The binder, an antibody Fv, covers a largely hydrophobic patch on an N-acetyltransferase from Bacillota. Loops rich in leucine, methionine and phenylalanine form much of this surface, and neighboring strands and helices add polar and charged side chains.

Target sequence: MIIINMPLKREYIRELLDQKTYEGIAYRFVKQESMKMYFEASEESERAASVAKAVIKKSELGPALFFMVEYVR

Starting design: VH: EVQLVQSGAEVKKPGSSVKVSCKASGGFFEGYLISWVRQAPGQGLEWMGGIIPIEGIINYAQKFQGRVTITADESTSTAYMELSSLRSEDTAVYYCARLRLDKDLPVIWGQGTLVTVSS VL: NFMLTQPHSVSESPGKTVTISCTRSSGSIDDQIVYWYQQRPGSAPTTVIYRNDKRPSGVPDRFSGSIDSSSNSASLTISGLKTEDEADYYCQSIDSGDFSLVFGGGTKLTVL

Structure prediction before any mutation:
Amino acid sequence: MIIINMPLKREYIRELLDQKTYEGIAYRFVKQESMKMYFEASEESERAASVAKAVIKKSELGPALFFMVEYVR
Amino acid sequence: EVQLVQSGAEVKKPGSSVKVSCKASGGFFEGYLISWVRQAPGQGLEWMGGIIPIEGIINYAQKFQGRVTITADESTSTAYMELSSLRSEDTAVYYCARLRLDKDLPVIWGQGTLVTVSS
Amino acid sequence: NFMLTQPHSVSESPGKTVTISCTRSSGSIDDQIVYWYQQRPGSAPTTVIYRNDKRPSGVPDRFSGSIDSSSNSASLTISGLKTEDEADYYCQSIDSGDFSLVFGGGTKLTVL
């Protein structure tokens, strides 16, 4: 499970990652609880968290956003 | 320029509560985190908790969980911090600070509110 | 959860340069956004550096911020020291997991 802590712009992050593939990893939005967004990845690994983080940081709004991406399990 | 204006100094007895206000003169409701930070005499800065008003997200430092309540009124651009069950060690200057979570902007500090707890 | 460690005090003569360190105890400083505050006696803190290395309007360019990945630290550098720079300096970062603020213990700068 990939967890993204995102206090703002959660719809933007969902549109950026949900049903998208980056560096061979496919992401699927599962649920949101408060500021936490839960994604499944086709590769459940620390690499999947790192790729998602890089995608966000390189996106239009990402450089100014405060967030955290972690792999759990 | 945005300023944060806090309510005036208060003298309180042990066991009572205090509610400090923090009004943002330039608006309040975009991607801001409003944090409350206190400083006891001769001590460093201690985070108490914060609120993201537009999202209604509130977080408290574990030390203050159960004694602190942080709220915001979007119509008046004012945040509030209420600390209950006051003790003498709660004597401090209480600051609000505004951080922008989605833009490269500086942190703005309120002027501070001295709360003295004495019998 | 992490800590930010600052030296308790630093001193230097007018016109010289000082660097105040802010070392992160666990996790990487590269994932952090660091702020620096100046606090004079009896006054509220004011921001001298935001988002690692940016100066607010009105802060002199002799104040600079940097990140050093190899030492897992942030630094505030003040060149051309003036007596009015005598103050307490705090670093601060945000815990990305719960958006709590983490402050360093503060550094007293003396200009002699």

Every structure and outcome here is a computed view of the interface, and none comes from an experiment. Binder residues carry HC (heavy chain) or LC (light chain), unprefixed residues belong to the target, and numbering is sequential along each chain.

In the starting model, Phe66 lies among HC Leu101 and LC Ile33, LC Tyr35, LC Arg51, LC Ile94 and LC Phe99. HC Glu55 and HC Asp102 rest against Leu8, and HC Ile57 against Met35. Each step makes substitutions in the template, the best design so far, which is replaced only when a variant outranks it.

## Step 1

LC Y35V is predicted to weaken binding. The tyrosine in CDR-L1 lies against Phe66, and with valine the Fv cannot be placed reliably on the target. A short, branched side chain probably cannot reach the ring as tyrosine does.

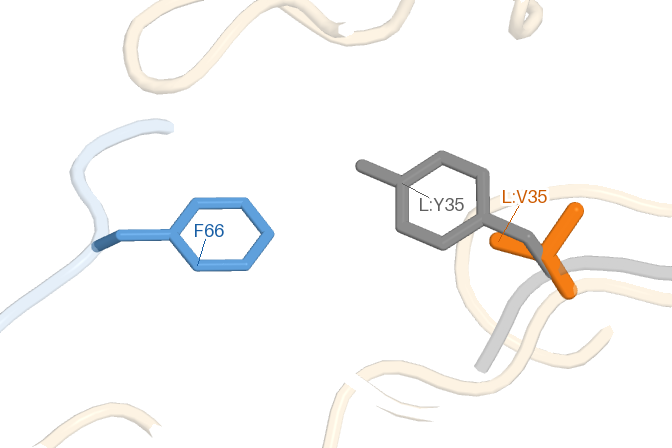
LC Y35V beside target Phe66, with the old side chain gray, the new one orange and the target blue. Only one of the repeated predictions is pictured each time, with dashes for its possible hydrogen bonds; a bond that most other predictions lack is treated as absent in the text.

## Step 2

Given HC E55N/R100Y/K103I, the variant is expected to fall far short of the template. HC Glu55 in CDR-H2 contacts Leu8 and forms a salt bridge with Arg10, while HC Arg100 and HC Lys103 in CDR-H3 only graze Phe66 and Ala64. The variant has no settled binding mode. Neutral asparagine cannot keep the salt bridge, a plausible cost, though the three effects are not separable.

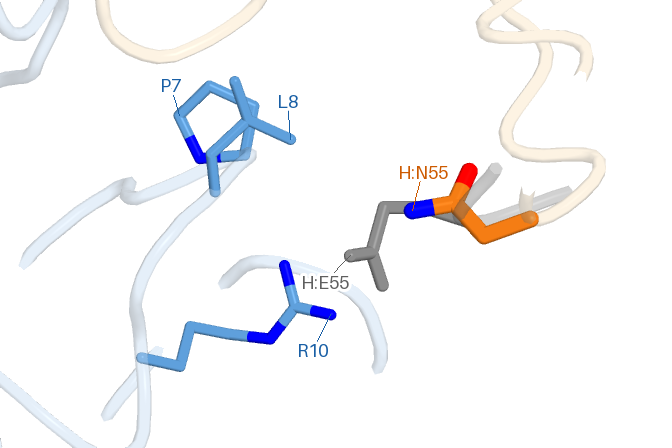
HC E55N, overlaid on the template's pose, with target Pro7, Leu8 and Arg10.

## Step 3

Taken as a pair, HC G31L/I54D appears to disfavor binding in the model. HC Gly31 in CDR-H1 and HC Ile54 in CDR-H2 both sit at the edge of Leu8, and the variant's placement is uncertain. Added bulk in place of glycine, or a charge beside a hydrophobic residue, could be responsible.

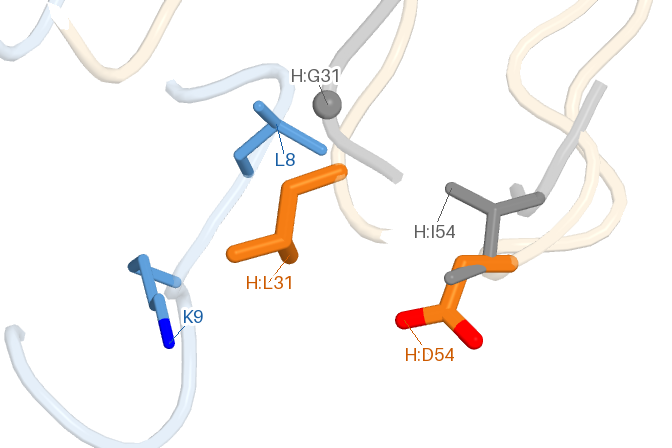
HC G31L/I54D with target Leu8 and Lys9.

## Step 4

HC L101F with LC V34I renders the modelled binder much less sticky. HC Leu101 in CDR-H3 both presses against Phe66 and shares a main-chain hydrogen bond with it, whereas LC Val34 has no lasting target contact. No dependable complex emerges. The larger ring may fit poorly, but an indirect effect from the light chain cannot be excluded.

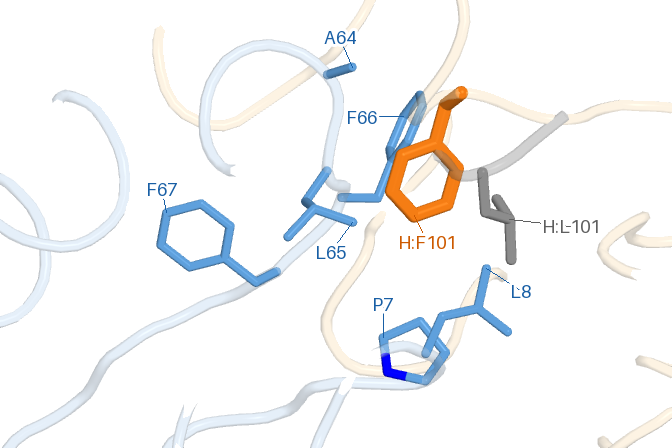
HC L101F, overlaid on the template's pose, with target Pro7, Leu8 and Ala64 through Phe67.

## Step 5

The predicted affinity of HC L101F/K103L comes out far behind the template's. Again the Fv finds no clear orientation. HC Lys103 only brushes Ala64, so suspicion falls mainly on the phenylalanine shared with step 4.

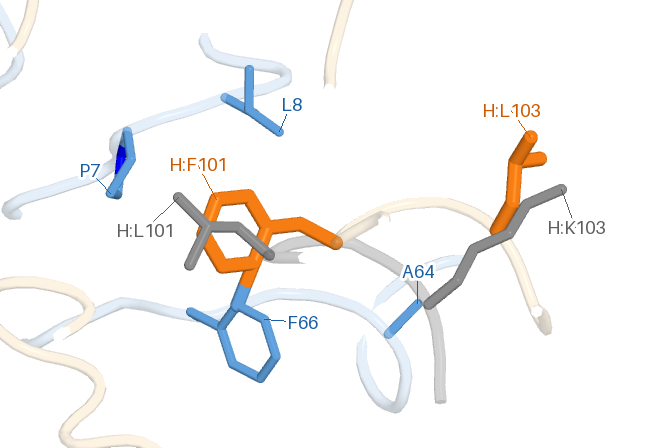
HC L101F/K103L with target Pro7, Leu8, Ala64 and Phe66.

## Step 6

In this model, HC I54L/E55D with LC D31N leaves the binder much worse at binding. The new contacts cannot be read, but these conservative substitutions put salt bridges at risk. Aspartate shortens the reach of HC Glu55 toward Arg10, and asparagine removes the charge that pairs LC Asp31 with Lys53. The reshaped side chain at HC 54, near Leu8, may also contribute.

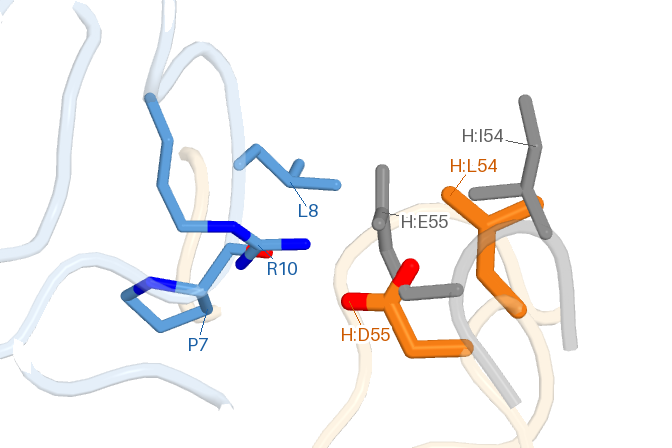
HC I54L/E55D with target Pro7, Leu8 and Arg10.

## Step 7

HC E55F/L101V is predicted to weaken binding sharply, and the complex is poorly defined. Phenylalanine offers Arg10 no countercharge, and valine has less reach toward Phe66 than leucine. Either loss could matter.

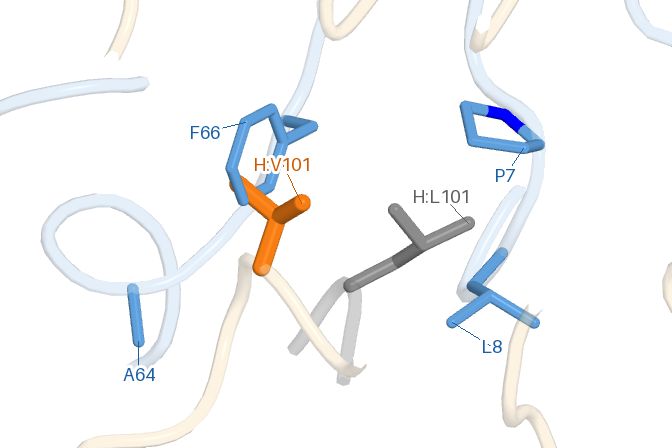
HC L101V, overlaid on the template's pose, with target Pro7, Leu8, Ala64 and Phe66.

## Step 8

Given HC N59M, the variant is expected to surpass the template, and it takes over that role. Neither residue at this CDR-H2 position touches the target consistently, so its contacts do not explain the gain. A flexible nonpolar side chain may simply suit the neighborhood of Met35 better than an amide.

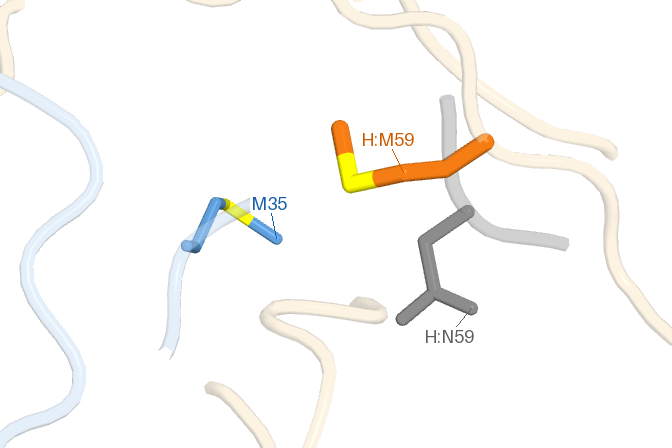
HC N59M with target Met35.

## Step 9

Together, LC G97S/F99V appears to disfavor binding in the prediction. In CDR-L3, LC Phe99 spreads across Asn5, Pro7, Met35 and Phe66, while LC Gly97 scarcely meets Asn5. The variant does not dock convincingly, perhaps because valine cannot cover the surface that the ring does.

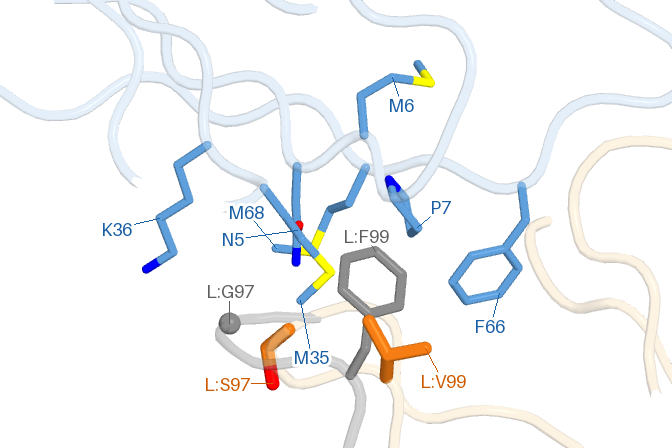
LC G97S/F99V with target Asn5, Pro7, Met35, Lys36, Phe66 and Met68.

## Step 10

HC G31M/D102V with LC F99A makes the computed binder far less sticky, with no trustworthy placement. Alanine strips away the broad aromatic contact of LC Phe99. The other substitutions alter the surroundings of Leu8, which HC Asp102 leans on and HC Gly31 skims, so the cost may be shared.

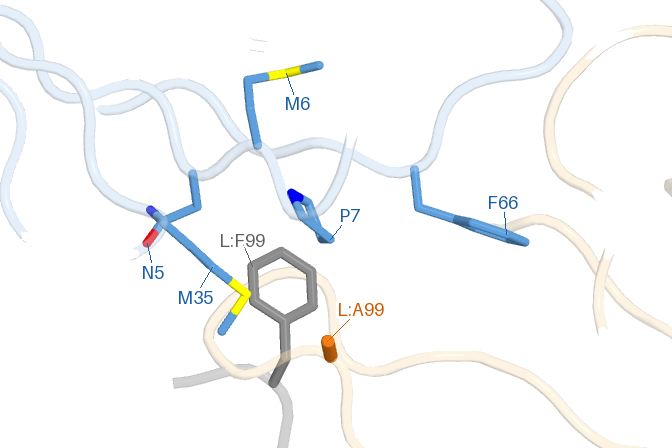
LC F99A with target Asn5, Met6, Pro7, Met35 and Phe66.

## Step 11

Set against the template, the predicted affinity of LC I94R comes out far behind. LC Ile94 in CDR-L3 is part of the nonpolar lining around Phe66, and the variant's position on the target is unresolved. A long, charged side chain is probably hard to accommodate and costly to bury here.

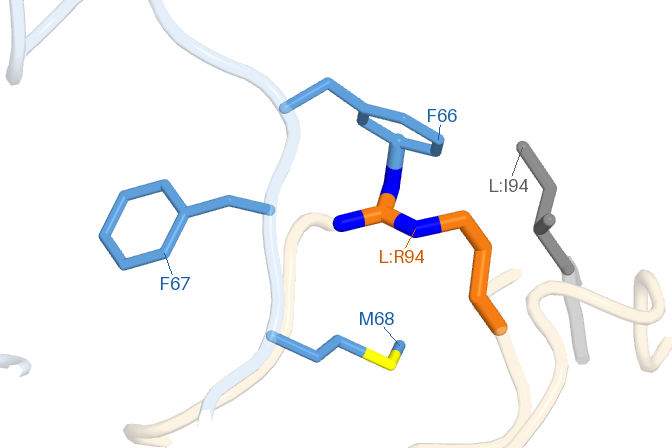
LC I94R with target Phe66, Phe67 and Met68.

## Step 12

In this model, LC S96G/G97S leaves the binder better at binding, and both substitutions enter the template. LC Ser96 contacts Met68 and hydrogen-bonds to Asn5 through its backbone, whereas glycine only skims them. LC Ser97 adds faint contact with Lys36 and Met68. These contacts do not account for the gain, which may come from the loop shape allowed by moving the glycine. The result also points toward LC F99V as the liability in step 9.

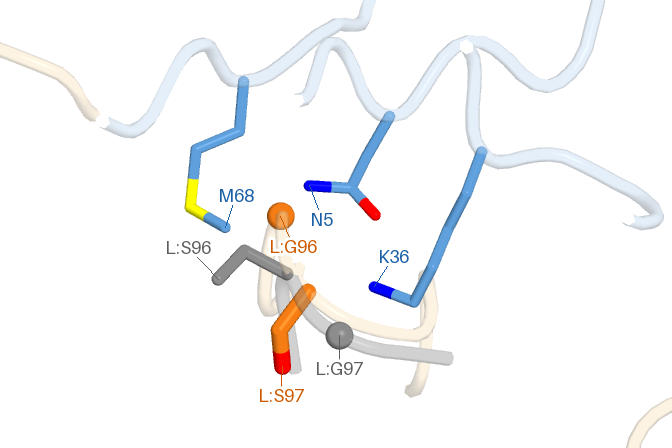
LC S96G/G97S with target Asn5, Lys36 and Met68.

## Step 13

HC L99I with LC I33P/S97T is predicted to strengthen binding, and all three are carried forward. Where serine makes only light contact, LC Thr97 sits against Met68 and hydrogen-bonds to Lys36 through its backbone. Threonine's extra methyl group plausibly suits the methionine.

LC Pro33 keeps the contact with Phe66, and HC Ile99 just reaches that ring, where leucine has no steady contact. Elsewhere, LC Gln32 gains a hydrogen bond to the Phe67 backbone, while LC Asp31 loses its salt bridge with Lys53. No single substitution can take the credit.

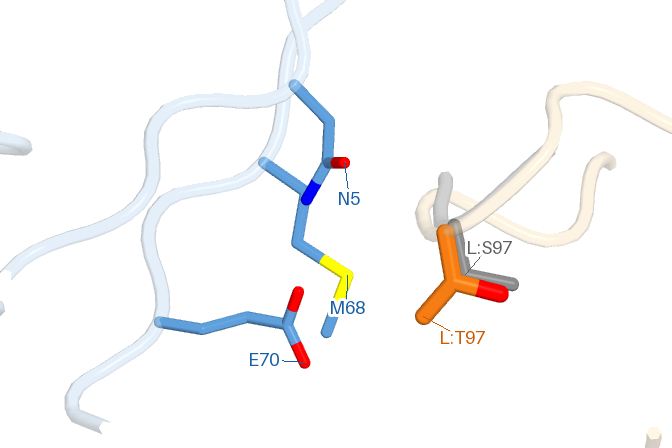
LC S97T with target Asn5, Met68 and Glu70.

## Step 14

Given HC L101F/K103L with LC T97G, binding is expected to fall far short of the template's. HC Phe101 keeps leucine's contacts with Pro7, Leu8 and Phe66, including the main-chain bond, and HC 103 still just grazes Ala64. LC Gly97 trades the Met68 packing and Lys36 bond for a backbone bond to Asn5. New contacts elsewhere, including a salt bridge from HC Glu30 to Lys9, evidently do not compensate. Losing threonine may matter, and any cost of phenylalanine is not apparent from its contacts.

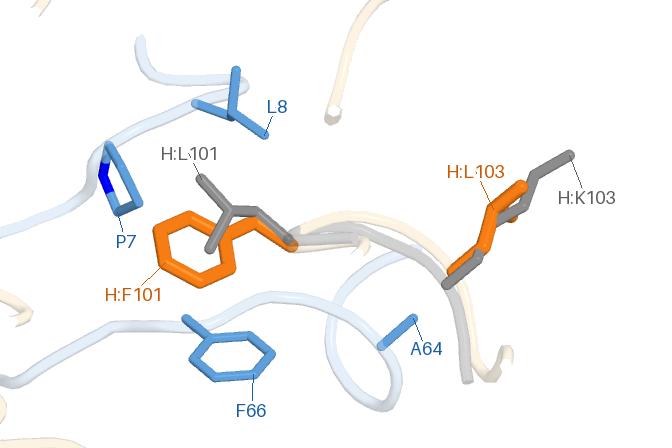
HC L101F/K103L with target Pro7, Leu8, Ala64 and Phe66.

## Step 15

Taken together, HC L101F and LC Q32E/T97G appear to disfavor modelled binding strongly. HC Phe101 again retains leucine's contacts. LC Glu32 loses the bond to the Phe67 backbone, possibly because a carboxylate cannot donate a hydrogen bond, and LC Gly97 loosens its hold on Lys36 and Met68. Salt bridges form from HC Glu30 to Lys9 and from LC Asp31 to Lys53 without rescuing the variant.

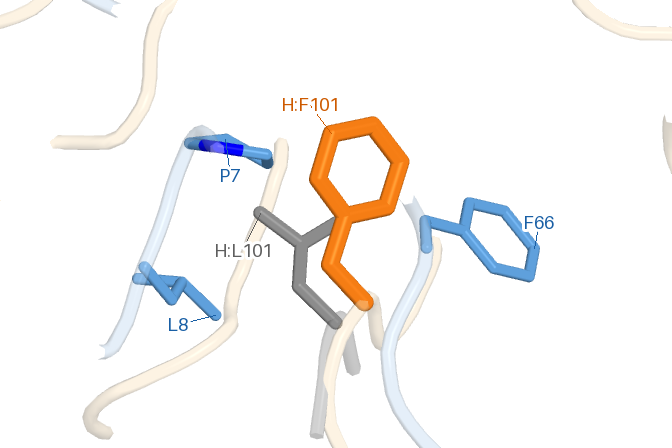
HC L101F with target Pro7, Leu8 and Phe66.

## Step 16

HC L101G/D102R is predicted to render the binder far less sticky, and no clear complex results. Glycine removes the side chain that meets Pro7, Leu8 and Phe66 and may loosen CDR-H3. Arginine replaces the aspartate lying against Leu8, bringing positive charge toward a segment that already carries Lys9 and Arg10.

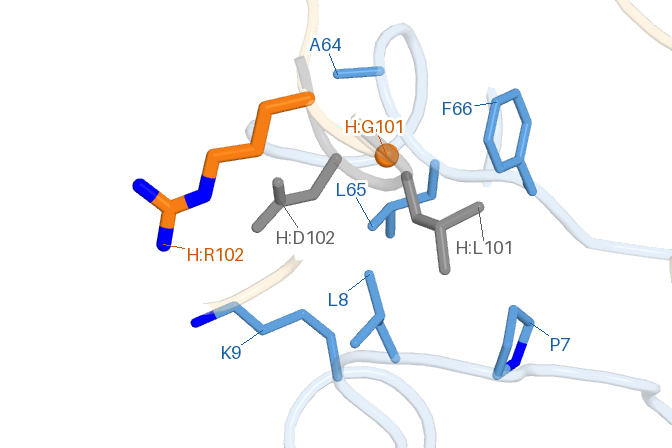
HC L101G/D102R with target Pro7, Leu8, Lys9, Ala64, Leu65 and Phe66.

## Step 17

The computed affinity of HC G31D comes out behind the template's. Locally the substitution looks attractive: aspartate firms up glycine's faint contact with Leu8 and forms a salt bridge with Lys9. However, Phe66 loses its main-chain bond with HC Leu101 and its packing with LC Tyr35, and LC Thr97 loses its bond to Lys36. A gain at the rim seems to shift the Fv off its central contacts.

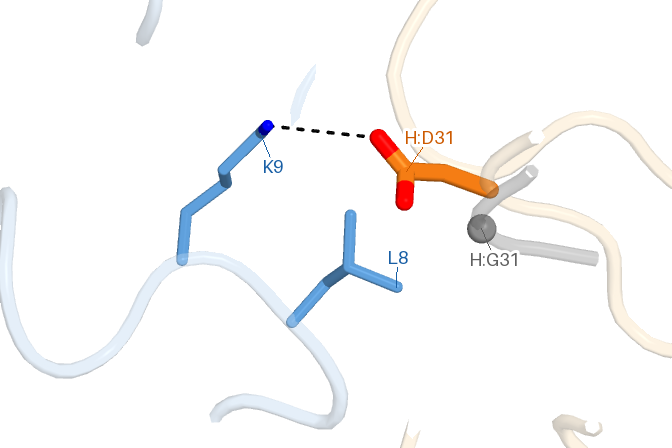
HC G31D with target Leu8 and Lys9.

## Step 18

In this model, HC G31A/D104G with LC G96A leaves the binder much worse at binding. The heavy-chain positions remain in marginal contact with Leu8 and Ala64. LC Ala96 gains packing with Met68 and a backbone bond to Asn5, and the Lys53 salt bridge returns. Yet Phe66 loses its bond with HC Leu101 and its packing with LC Arg51, and the backbone bond of LC Thr97 switches from Lys36 to Asn5. As in step 17, central losses appear to outweigh peripheral gains.

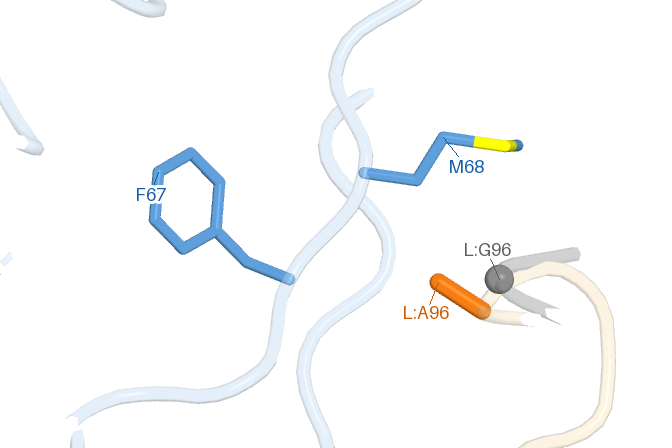
LC G96A with target Phe67 and Met68.

## The best design and what the target favors

The best design is the step 13 variant, which carries HC N59M/L99I and LC I33P/S96G/G97T relative to the start. It is predicted to bind far better than the starting design, with moderate confidence in the modelled interface.

Final design: VH: EVQLVQSGAEVKKPGSSVKVSCKASGGFFEGYLISWVRQAPGQGLEWMGGIIPIEGIIMYAQKFQGRVTITADESTSTAYMELSSLRSEDTAVYYCARIRLDKDLPVIWGQGTLVTVSS VL: NFMLTQPHSVSESPGKTVTISCTRSSGSIDDQPVYWYQQRPGSAPTTVIYRNDKRPSGVPDRFSGSIDSSSNSASLTISGLKTEDEADYYCQSIDGTDFSLVFGGGTKLTVL

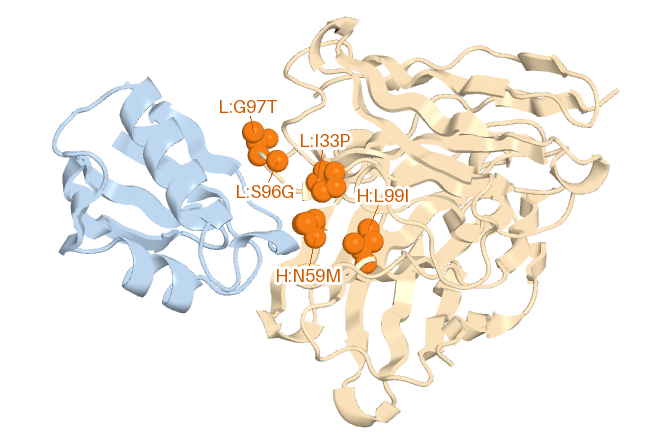
The whole final complex, with the target pale blue, the binder pale orange and side chains that differ from the start as orange spheres.

The predictions favor a snug, mostly nonpolar enclosure for Phe66: leucine at HC 101 with its main-chain hydrogen bond, isoleucine at LC 94, and aromatic rings at LC 35 and LC 99. LC Pro33 and LC Arg51 complete it, the latter also bonding to the Ala64 backbone. Every variant that replaces HC Leu101 ranks far lower, although none changes it alone.

Around this center, they favor glutamate at HC 55 for Arg10, HC Asp102 against Leu8, and nonpolar side chains at HC 57 and HC 59, both of which contact Met35 in the final model. On the light chain, they favor glutamine at LC 32 for the Phe67 backbone, and glycine at LC 96 followed by threonine at LC 97 for Lys36 and Met68.

They argue against shrinking the aromatic residues around Phe66, placing a charge at LC 94, or adding peripheral salt bridges at the expense of the central packing and backbone hydrogen bonds.